Client: One methionine at this site is touched by a tyrosine and neighbouring leucines of my nanobody. It belongs to the target, a diguanylate cyclase from Novimethylophilus kurashikiensis, possibly a single domain of it.

The target sequence is: MLQEDAANGRARELWAWDNSAMATIDIKQQHTLGREAAKQSAEKIAQKLKRELNADYRWQGETLKFDCPGAQGGIEVGEHEVRVAVDLSFLLRPMKGRIEREIHEYLAECLG

The starting nanobody is: QVQLVESGGGLVQAGGSLRLSCAASGSNIIFLVMGWYRQAPGKERELVAAIYILNLTEYADSVKGRFTISRDNAKNTVYLQMNSLKPEDTAVYYCNFQTVARRGGREEEYSYWGKGTPVTVSS

In silico complex, binder last:
Amino acid sequence: MLQEDAANGRARELWAWDNSAMATIDIKQQHTLGREAAKQSAEKIAQKLKRELNADYRWQGETLKFDCPGAQGGIEVGEHEVRVAVDLSFLLRPMKGRIEREIHEYLAECLG
Amino acid sequence: QVQLVESGGGLVQAGGSLRLSCAASGSNIIFLVMGWYRQAPGKERELVAAIYILNLTEYADSVKGRFTISRDNAKNTVYLQMNSLKPEDTAVYYCNFQTVARRGGREEEYSYWGKGTPVTVSS
Repeated sequence: MLQEDAANGRARELWAWDNSAMATIDIKQQHTLGREAAKQSAEKIAQKLKRELNADYRWQGETLKFDCPGAQGGIEVGEHEVRVAVDLSFLLRPMKGRIEREIHEYLAECLG
Repeated sequence: QVQLVESGGGLVQAGGSLRLSCAASGSNIIFLVMGWYRQAPGKERELVAAIYILNLTEYADSVKGRFTISRDNAKNTVYLQMNSLKPEDTAVYYCNFQTVARRGGREEEYSYWGKGTPVTVSS
């Protein structure tokens, strides 16, 4: 009986992501909440990612960095805008447009 | 170890329906893509349908409108509802689950296959 584990596909470095690199998704959204309220919204997003996708996250300055199966990125929180940047694994590239739309919708909902 | 268990295959008359299931056992893995492939005798294995973690779906042209793929993430299970079956749908159907796993600080891609479940559509 042969092993069911498949040959390894593509590997990439975890936690080495920085938001100046070419991200698969890069979205900016203006807001009027101020930095502290916007950070609270980013934390809610991160908690949802942790529950639904088994994501890890941490703050690095004003950027919430996250890492989950198939995606890593960050939410940069400014006083007047938020930037979401995501690097997707090869397996999830067909979902780019769907993920971009969901990010836009959720940011509109959370940042007003 | 990830094991995929298919069920729901069998013999059915043309025009009939079958529902295939495939579940991953013994794991707490989030699968990014789940799908069904089929292989008829003398033919290459072909994609039938695939569903991604956020429910984006893809179908082979030959099954669009007749087959529906769905997934239950809590059960790590994928389903294929096959309606309006034709003799040319006769094949062994295999489920395939794809994910990523972390090894030594790197994220690597993995693919798992079931053993297959035969479907025979008689005229």

Consultant: Every structure and binding outcome we discuss is a computational prediction, and none comes from an assay. Numbering runs sequentially along each chain, without an antibody scheme. Your methionine is Met95, which the binder's CDR2 loop covers along with Pro94. CDR1 reaches target Pro69 and Leu92, while CDR3 follows the target from Arg10 to Leu14, making backbone hydrogen bonds and salt bridges.

Client: Binder Glu109, in CDR3, rests against target Arg10 and Leu91. What does Glu109→Ser do?

Consultant: It is predicted to leave stability about the same, so the starting design remains the current lead. The binder shifts and the serine meets target Phe90. New contacts with target Gln3, Gly70 and Arg98 may offset those lost at Pro69 and Leu14.

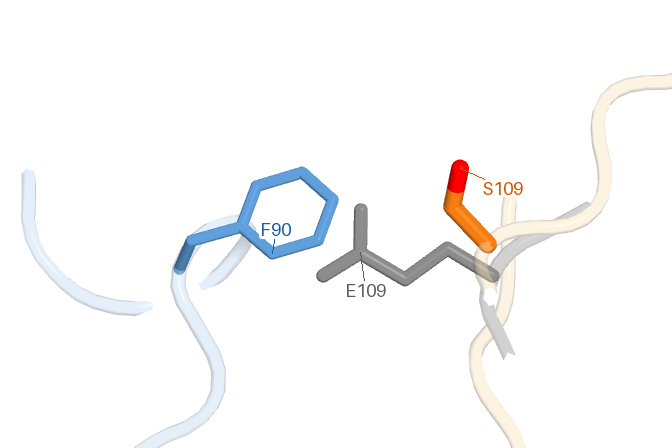
Glu109→Ser near target Phe90, with the old binder laid onto the new pose, the old side chain gray, the new one orange and the target blue. Only one of the repeated predictions is pictured each time, with dashes for its possible hydrogen bonds; the description keeps to bonds found in a majority of the models.

Client: What about Ile30→Asn in CDR1? The isoleucine has no lasting contact with the target.

Consultant: This replacement is predicted to stabilize the complex, and the candidate becomes the current lead. Asparagine has no lasting contact either, but binder Ile53 now meets target Leu92, and binder Leu56 reaches target Arg98. The benefit seems indirect, perhaps through how the loops settle.

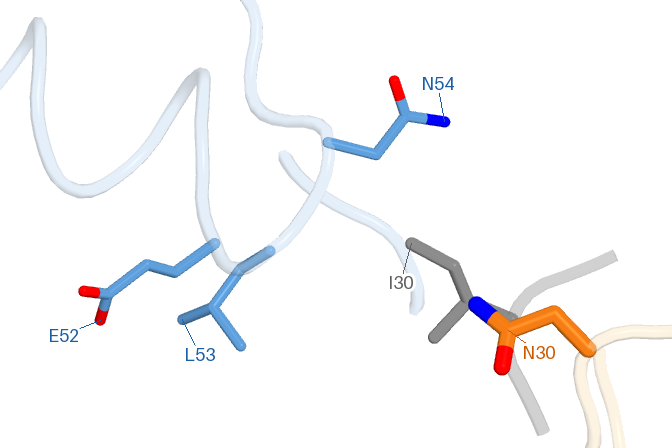
Ile30→Asn, shown with target Glu52, Leu53 and Asn54.

Client: Consider Leu32→Tyr/Arg102→His. The CDR1 leucine touches target Pro69. The CDR3 arginine lies against target Leu14, Cys68 and Pro69, near Arg12, with a salt bridge to Asp67 and a hydrogen bond to the Cys68 backbone.

Consultant: The pair is predicted to destabilize the complex greatly and is dropped. No reliable binding arrangement emerges. Tyrosine may be too bulky, and the shorter, mostly neutral histidine is a poor partner for aspartate, but their effects cannot be separated.

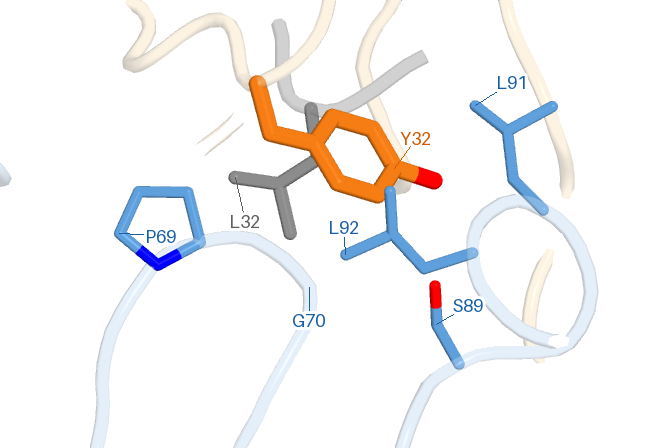
Leu32→Tyr with target Pro69, Gly70, Ser89, Leu91 and Leu92.

Client: Gly105 in CDR3 forms a backbone-to-backbone hydrogen bond with target Leu14. How does Gly105→Tyr fare?

Consultant: Predicted stability hardly moves, and the current lead keeps glycine. Tyrosine makes the same bond, which needs no particular side chain, and its ring apparently adds nothing useful.

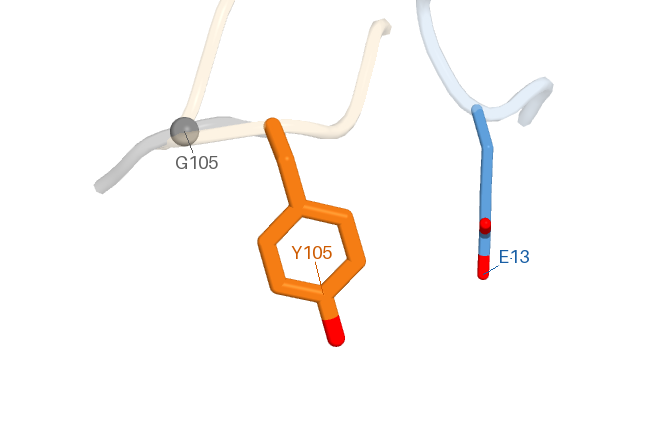
Gly105→Tyr beside target Glu13, with the old binder laid onto the new pose.

Client: And Tyr52→Ile? That CDR2 tyrosine sits against target Pro94 and Met95.

Consultant: On its own, it is predicted to destabilize the complex severely, so tyrosine stays. The binder can no longer be placed with confidence. Aromatic rings pair well with proline and methionine, and a short, branched isoleucine probably cannot cover the same surface.

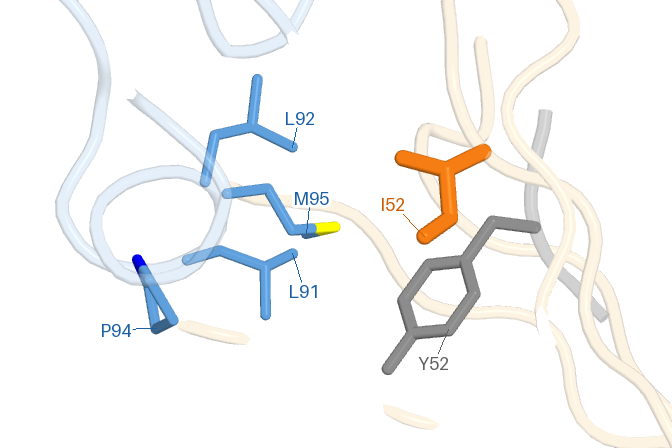
Tyr52→Ile with target Leu91, Leu92, Pro94 and Met95.

Client: Binder Ile53 contacts target Leu92, and binder Thr99 grazes target Leu91. What happens with Ile53→Leu/Thr99→Ile?

Consultant: A large destabilization is predicted, and neither replacement is kept. Both new residues retain those contacts, but the binder shifts and its Leu32 leaves target Pro69. Altered loop packing is plausible, though the local contacts explain little.

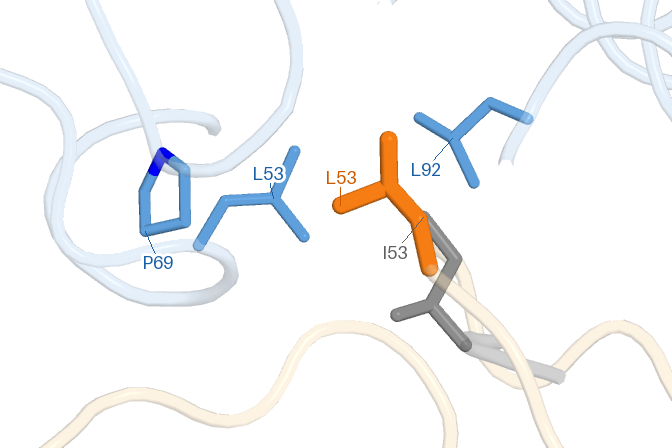
Ile53→Leu with target Leu53, Pro69 and Leu92.

Client: Take Val100→Leu/Glu107→Leu in CDR3. Both old residues touch target Pro69. The glutamate also engages target Arg12 through packing, backbone pairing and a salt bridge, and hydrogen-bonds to the Gly70 backbone.

Consultant: This candidate is predicted to destabilize the complex sharply and is set aside. In a shifted pose, binder Leu100 moves onto target Phe90 and Leu91, while binder Leu107 finds no stable partner. Losing the glutamate's polar network is a likely cost, although either replacement could be responsible.

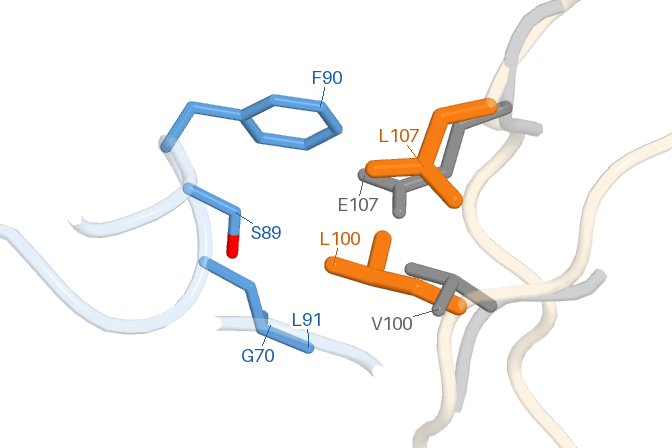
Val100→Leu/Glu107→Leu with target Gly70, Ser89, Phe90 and Leu91, the old binder laid onto the new pose.

Client: Gln98 in CDR3 leans on target Leu91. Does Gln98→Lys matter?

Consultant: It is predicted to be roughly neutral, so glutamine remains. Lysine still touches Leu91, presumably through its hydrocarbon stem. The binder shifts and picks up contacts with target Ser89 and Phe90, without a net benefit.

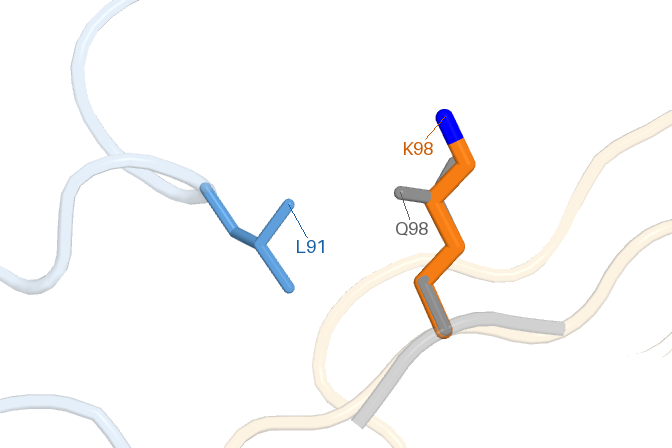
Gln98→Lys beside target Leu91, with the old binder laid onto the new pose.

Client: What of Thr99→Pro/Arg106→Ile, both in CDR3? The threonine brushes target Leu91, and the arginine lies against target Glu13 in a salt bridge.

Consultant: Together they are predicted to destabilize the complex greatly, and the current lead stands. There is no dependable pose to inspect. Isoleucine cannot form the salt bridge and proline may distort the loop, so both are suspects.

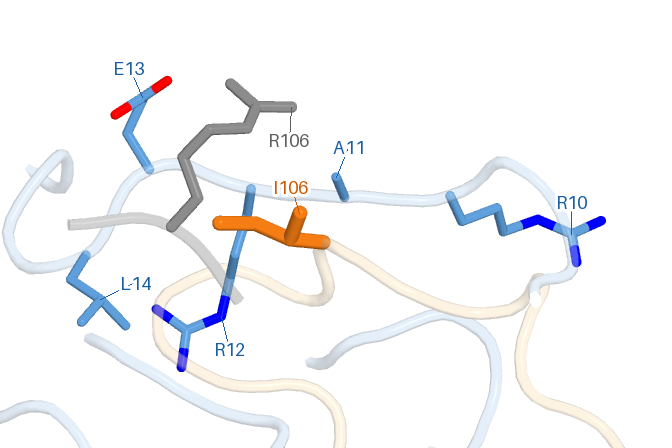
Arg106→Ile laid onto the earlier design's pose, with target Arg10 through Leu14.

Client: Binder Tyr52 covers target Pro94 and Met95, while Tyr110 in CDR3 touches target Ala6 and Ala7. How about Tyr52→Asn/Tyr110→Gly?

Consultant: The prediction is a strongly destabilized complex, so both tyrosines stay. No convincing pose is found. That fits the earlier hint that position 52 needs its ring, though glycine at 110 also removes packing and may loosen CDR3.

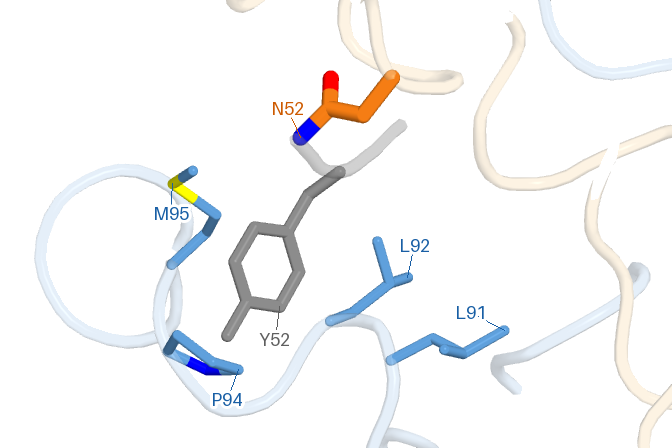
Tyr52→Asn with target Leu91, Leu92, Pro94 and Met95.

Client: Next is Ile53→Pro/Ser111→Asp. The CDR2 isoleucine touches target Leu92, and the CDR3 serine pairs its backbone with that of target Ala6. What follows?

Consultant: The pair is predicted to stabilize the complex, and both replacements join Asn30 in the current lead. Proline still touches Leu92 and aspartate keeps the backbone bond, so contacts do not explain the gain. Proline might hold CDR2 in a suitable shape, but the credit cannot be assigned to either alone.

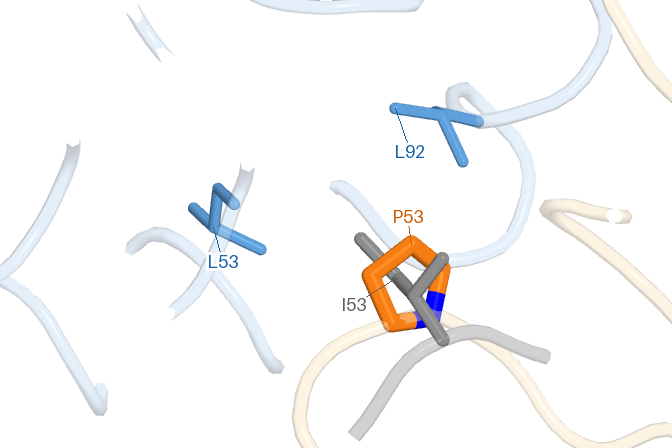
Ile53→Pro with target Leu53 and Leu92.

Client: Glu58 in CDR2 only skims target Pro94 and Met95. What does Glu58→Lys bring?

Consultant: Reversing that charge is predicted to stabilize the complex, and this candidate becomes the current lead. Lysine settles against Met95, and binder Glu109 gains a hydrogen bond to target Asn8. No salt bridge to the lysine appears, so its long hydrocarbon stem may simply suit methionine better than a carboxylate does.

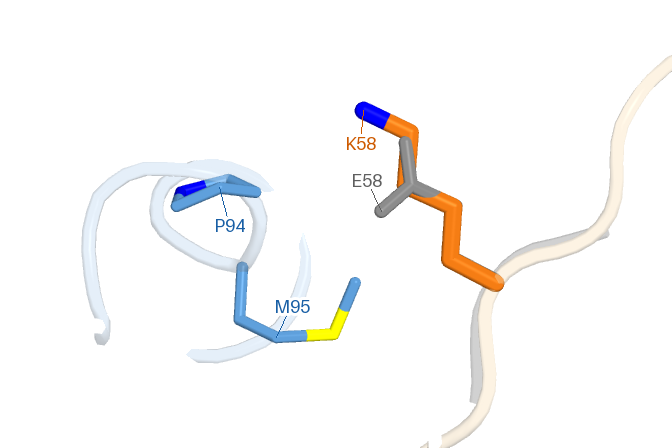
Glu58→Lys with target Pro94 and Met95.

Client: Binder Leu32 rests on target Pro69, and binder Tyr112 on target Ala6. How does Leu32→Arg/Tyr112→Val compare?

Consultant: It is predicted to destabilize the complex heavily and is not carried forward. Arginine only grazes Pro69, and valine has no lasting contact. Binder Phe31 gains contacts with target Glu52 through Asn54, but others are lost at target Asn8, Met95 and Arg98. Poorer packing at either replaced position may unsettle the wider interface.

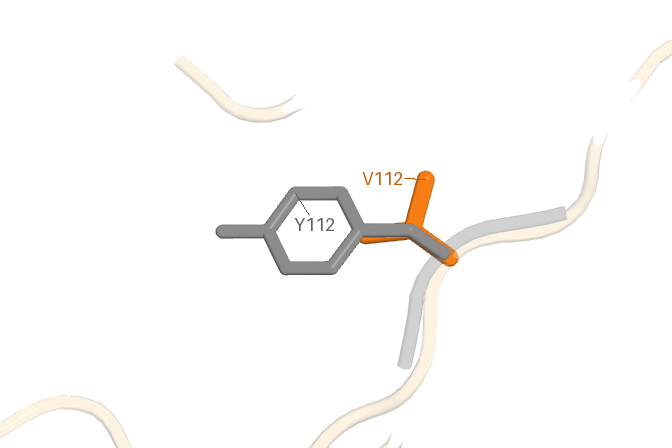
Tyr112→Val, with the old binder laid onto the new pose and no target residue near enough to draw.

Client: The backbone of Thr57 in CDR2 hydrogen-bonds to target Arg98. What about Thr57→Glu?

Consultant: Little change in stability is predicted, and threonine stays. Glutamate makes no persistent contact, even with Arg98. Binder Leu54 takes over the bond to Arg98, and it and binder Pro53 meet target Met95 as Lys58 leaves it. These exchanges may roughly cancel.

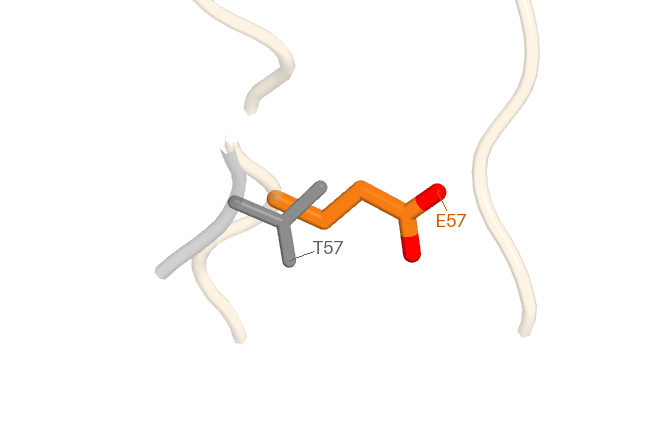
Thr57→Glu, with no target residue near enough to draw.

Client: And Arg106→Gln, at the binder arginine that packs and pairs charges with target Glu13?

Consultant: That single replacement is predicted to destabilize the complex greatly, so arginine is retained. Glutamine holds no steady contact, the pose shifts, and CDR3 loses packing at target Pro69 and Leu14. The salt bridge probably anchors this part of the loop in a way a neutral amide cannot.

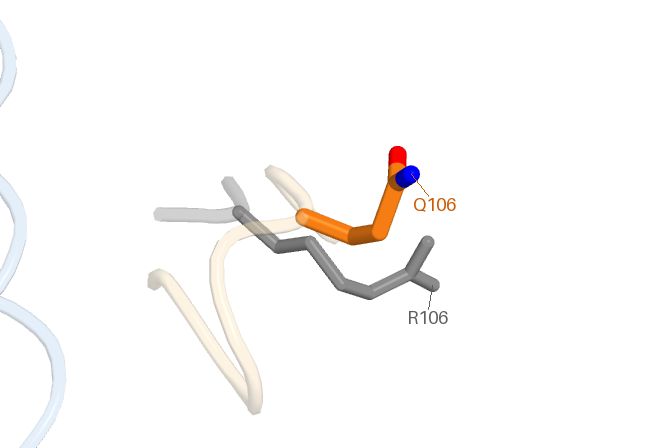
Arg106→Gln, with the old binder laid onto the new pose and no target residue within drawing range.

Client: Binder Gly105 has its backbone bond to target Leu14, and binder Tyr112 touches target Ala6. What comes of Gly105→Ile/Tyr112→Arg?

Consultant: The complex is predicted to be far less stable, and the candidate is dropped. Neither new residue keeps a lasting contact. Tyrosine was tolerated at 105, so size alone is an unlikely cause. Isoleucine's branching near the backbone, the loss of the ring at 112, or both may be responsible.

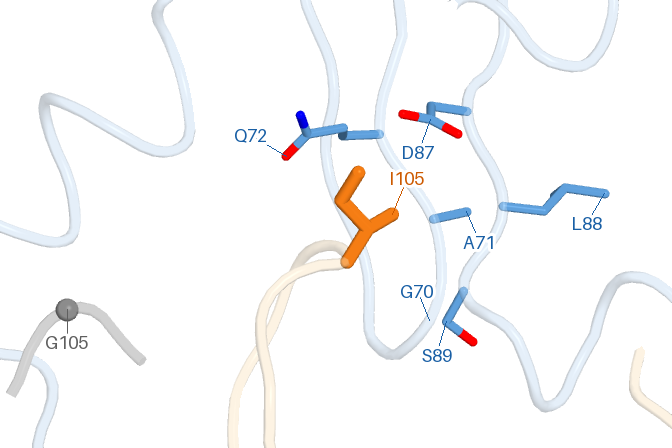
Gly105→Ile with target Gly70 through Gln72 and Asp87 through Ser89, the old binder laid onto the new pose.

Client: Binder Glu109 now pairs its backbone with target Asn8 and Arg10, forms a salt bridge with Arg10, and touches Leu91. It also hydrogen-bonds to Asn8 and the Phe90 backbone. What would Glu109→Gln do?

Consultant: It is predicted to destabilize the complex severely, so glutamate stays. The glutamine's backbone pairs with target Arg12 instead, suggesting that CDR3 slips along the strand. Serine was tolerated in the starting design, so the charge is not always required. It may matter more once this richer network has formed.

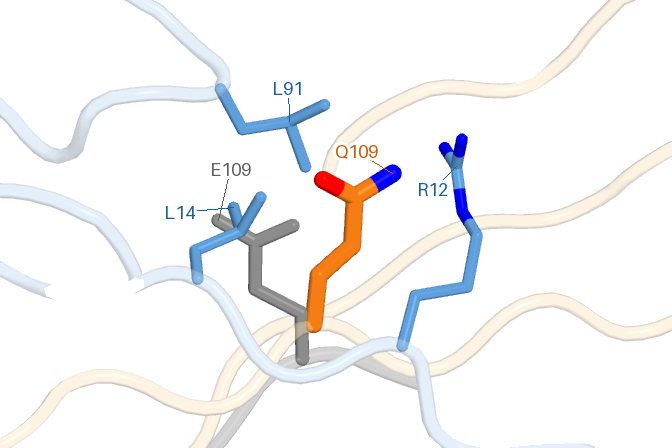
Glu109→Gln with target Arg12, Leu14 and Leu91, the old binder laid onto the new pose.

Client: Binder Val100 sits on target Pro69. How does Val100→Asn turn out?

Consultant: A large destabilization is predicted, and valine is kept. Asparagine hydrogen-bonds to target Ser89 and touches Leu91, but the pose shifts and binder Arg102 loses its Leu14 packing and its bond to Cys68. Leucine at 100 also left Pro69, which suggests that a compact, nonpolar side chain helps seat the loop.

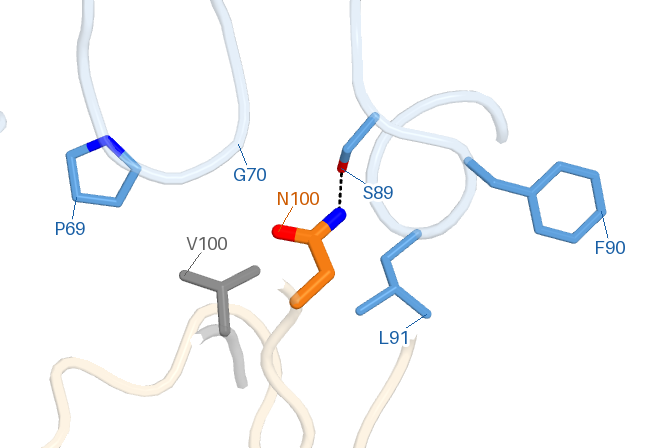
Val100→Asn with target Pro69, Gly70, Ser89, Phe90 and Leu91.

Client: Val33 in CDR1 brushes target Leu91 and Leu92, and Leu54 in CDR2 lies against target Glu52 and Leu53. What about Val33→Ile/Leu54→Asp?

Consultant: This pair is predicted to destabilize the complex greatly and is not adopted. No trustworthy pose results. Aspartate would put a negative charge beside Glu52 and give up nonpolar contact with Leu53, though crowding by isoleucine may also contribute.

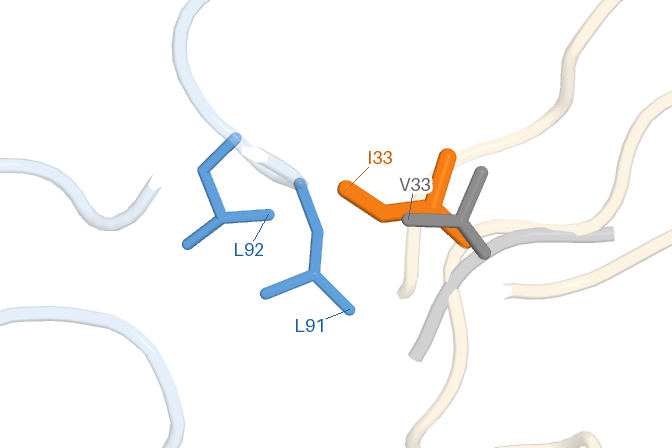
Val33→Ile laid onto the earlier design's pose, with target Leu91 and Leu92.

Client: Which design comes out best overall?

Consultant: The one carrying Ile30→Asn/Ile53→Pro/Glu58→Lys/Ser111→Asp. It is predicted to form a far more stable complex than the starting design, and its interface is modelled with confidence.

Its sequence is: QVQLVESGGGLVQAGGSLRLSCAASGSNINFLVMGWYRQAPGKERELVAAIYPLNLTKYADSVKGRFTISRDNAKNTVYLQMNSLKPEDTAVYYCNFQTVARRGGREEEYDYWGKGTPVTVSS

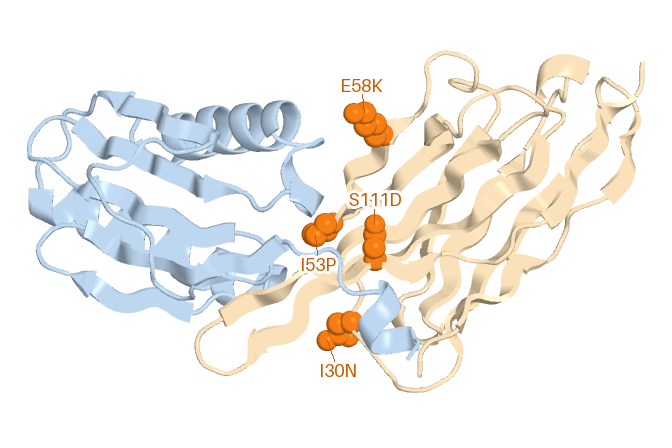
The whole final complex, with the target pale blue, the binder pale orange and the side chains that differ from the start as orange spheres.

Client: So what does this target want from a binder?

Consultant: The predictions favor a CDR3 that pairs its backbone with the target between Ala6 and Leu14 and matches the nearby charges. Binder Arg106 meets target Glu13, and binder Glu109 meets target Arg10. Single replacements support both, although the need for Glu109 seems to depend on context. Binder Glu107 with target Arg12, and binder Arg102 with target Asp67, also look important, but were changed only alongside other positions.

They also favor well-fitted nonpolar contacts: the binder's aromatic Tyr52 on target Pro94 and Met95, and its compact Val100 on target Pro69. Paired replacements suggest, less firmly, keeping binder Leu32, Leu54, Tyr110 and Tyr112. The predicted gains lie around this core, with lysine at 58, asparagine at 30, and proline at 53 together with aspartate at 111.

The changes to avoid, on these predictions, are removing the ring at 52, making 100 polar, or neutralizing an established salt bridge in CDR3. New contacts that come with a shifted pose bring no predicted gain here, so keeping the loops seated appears to matter more than adding interactions.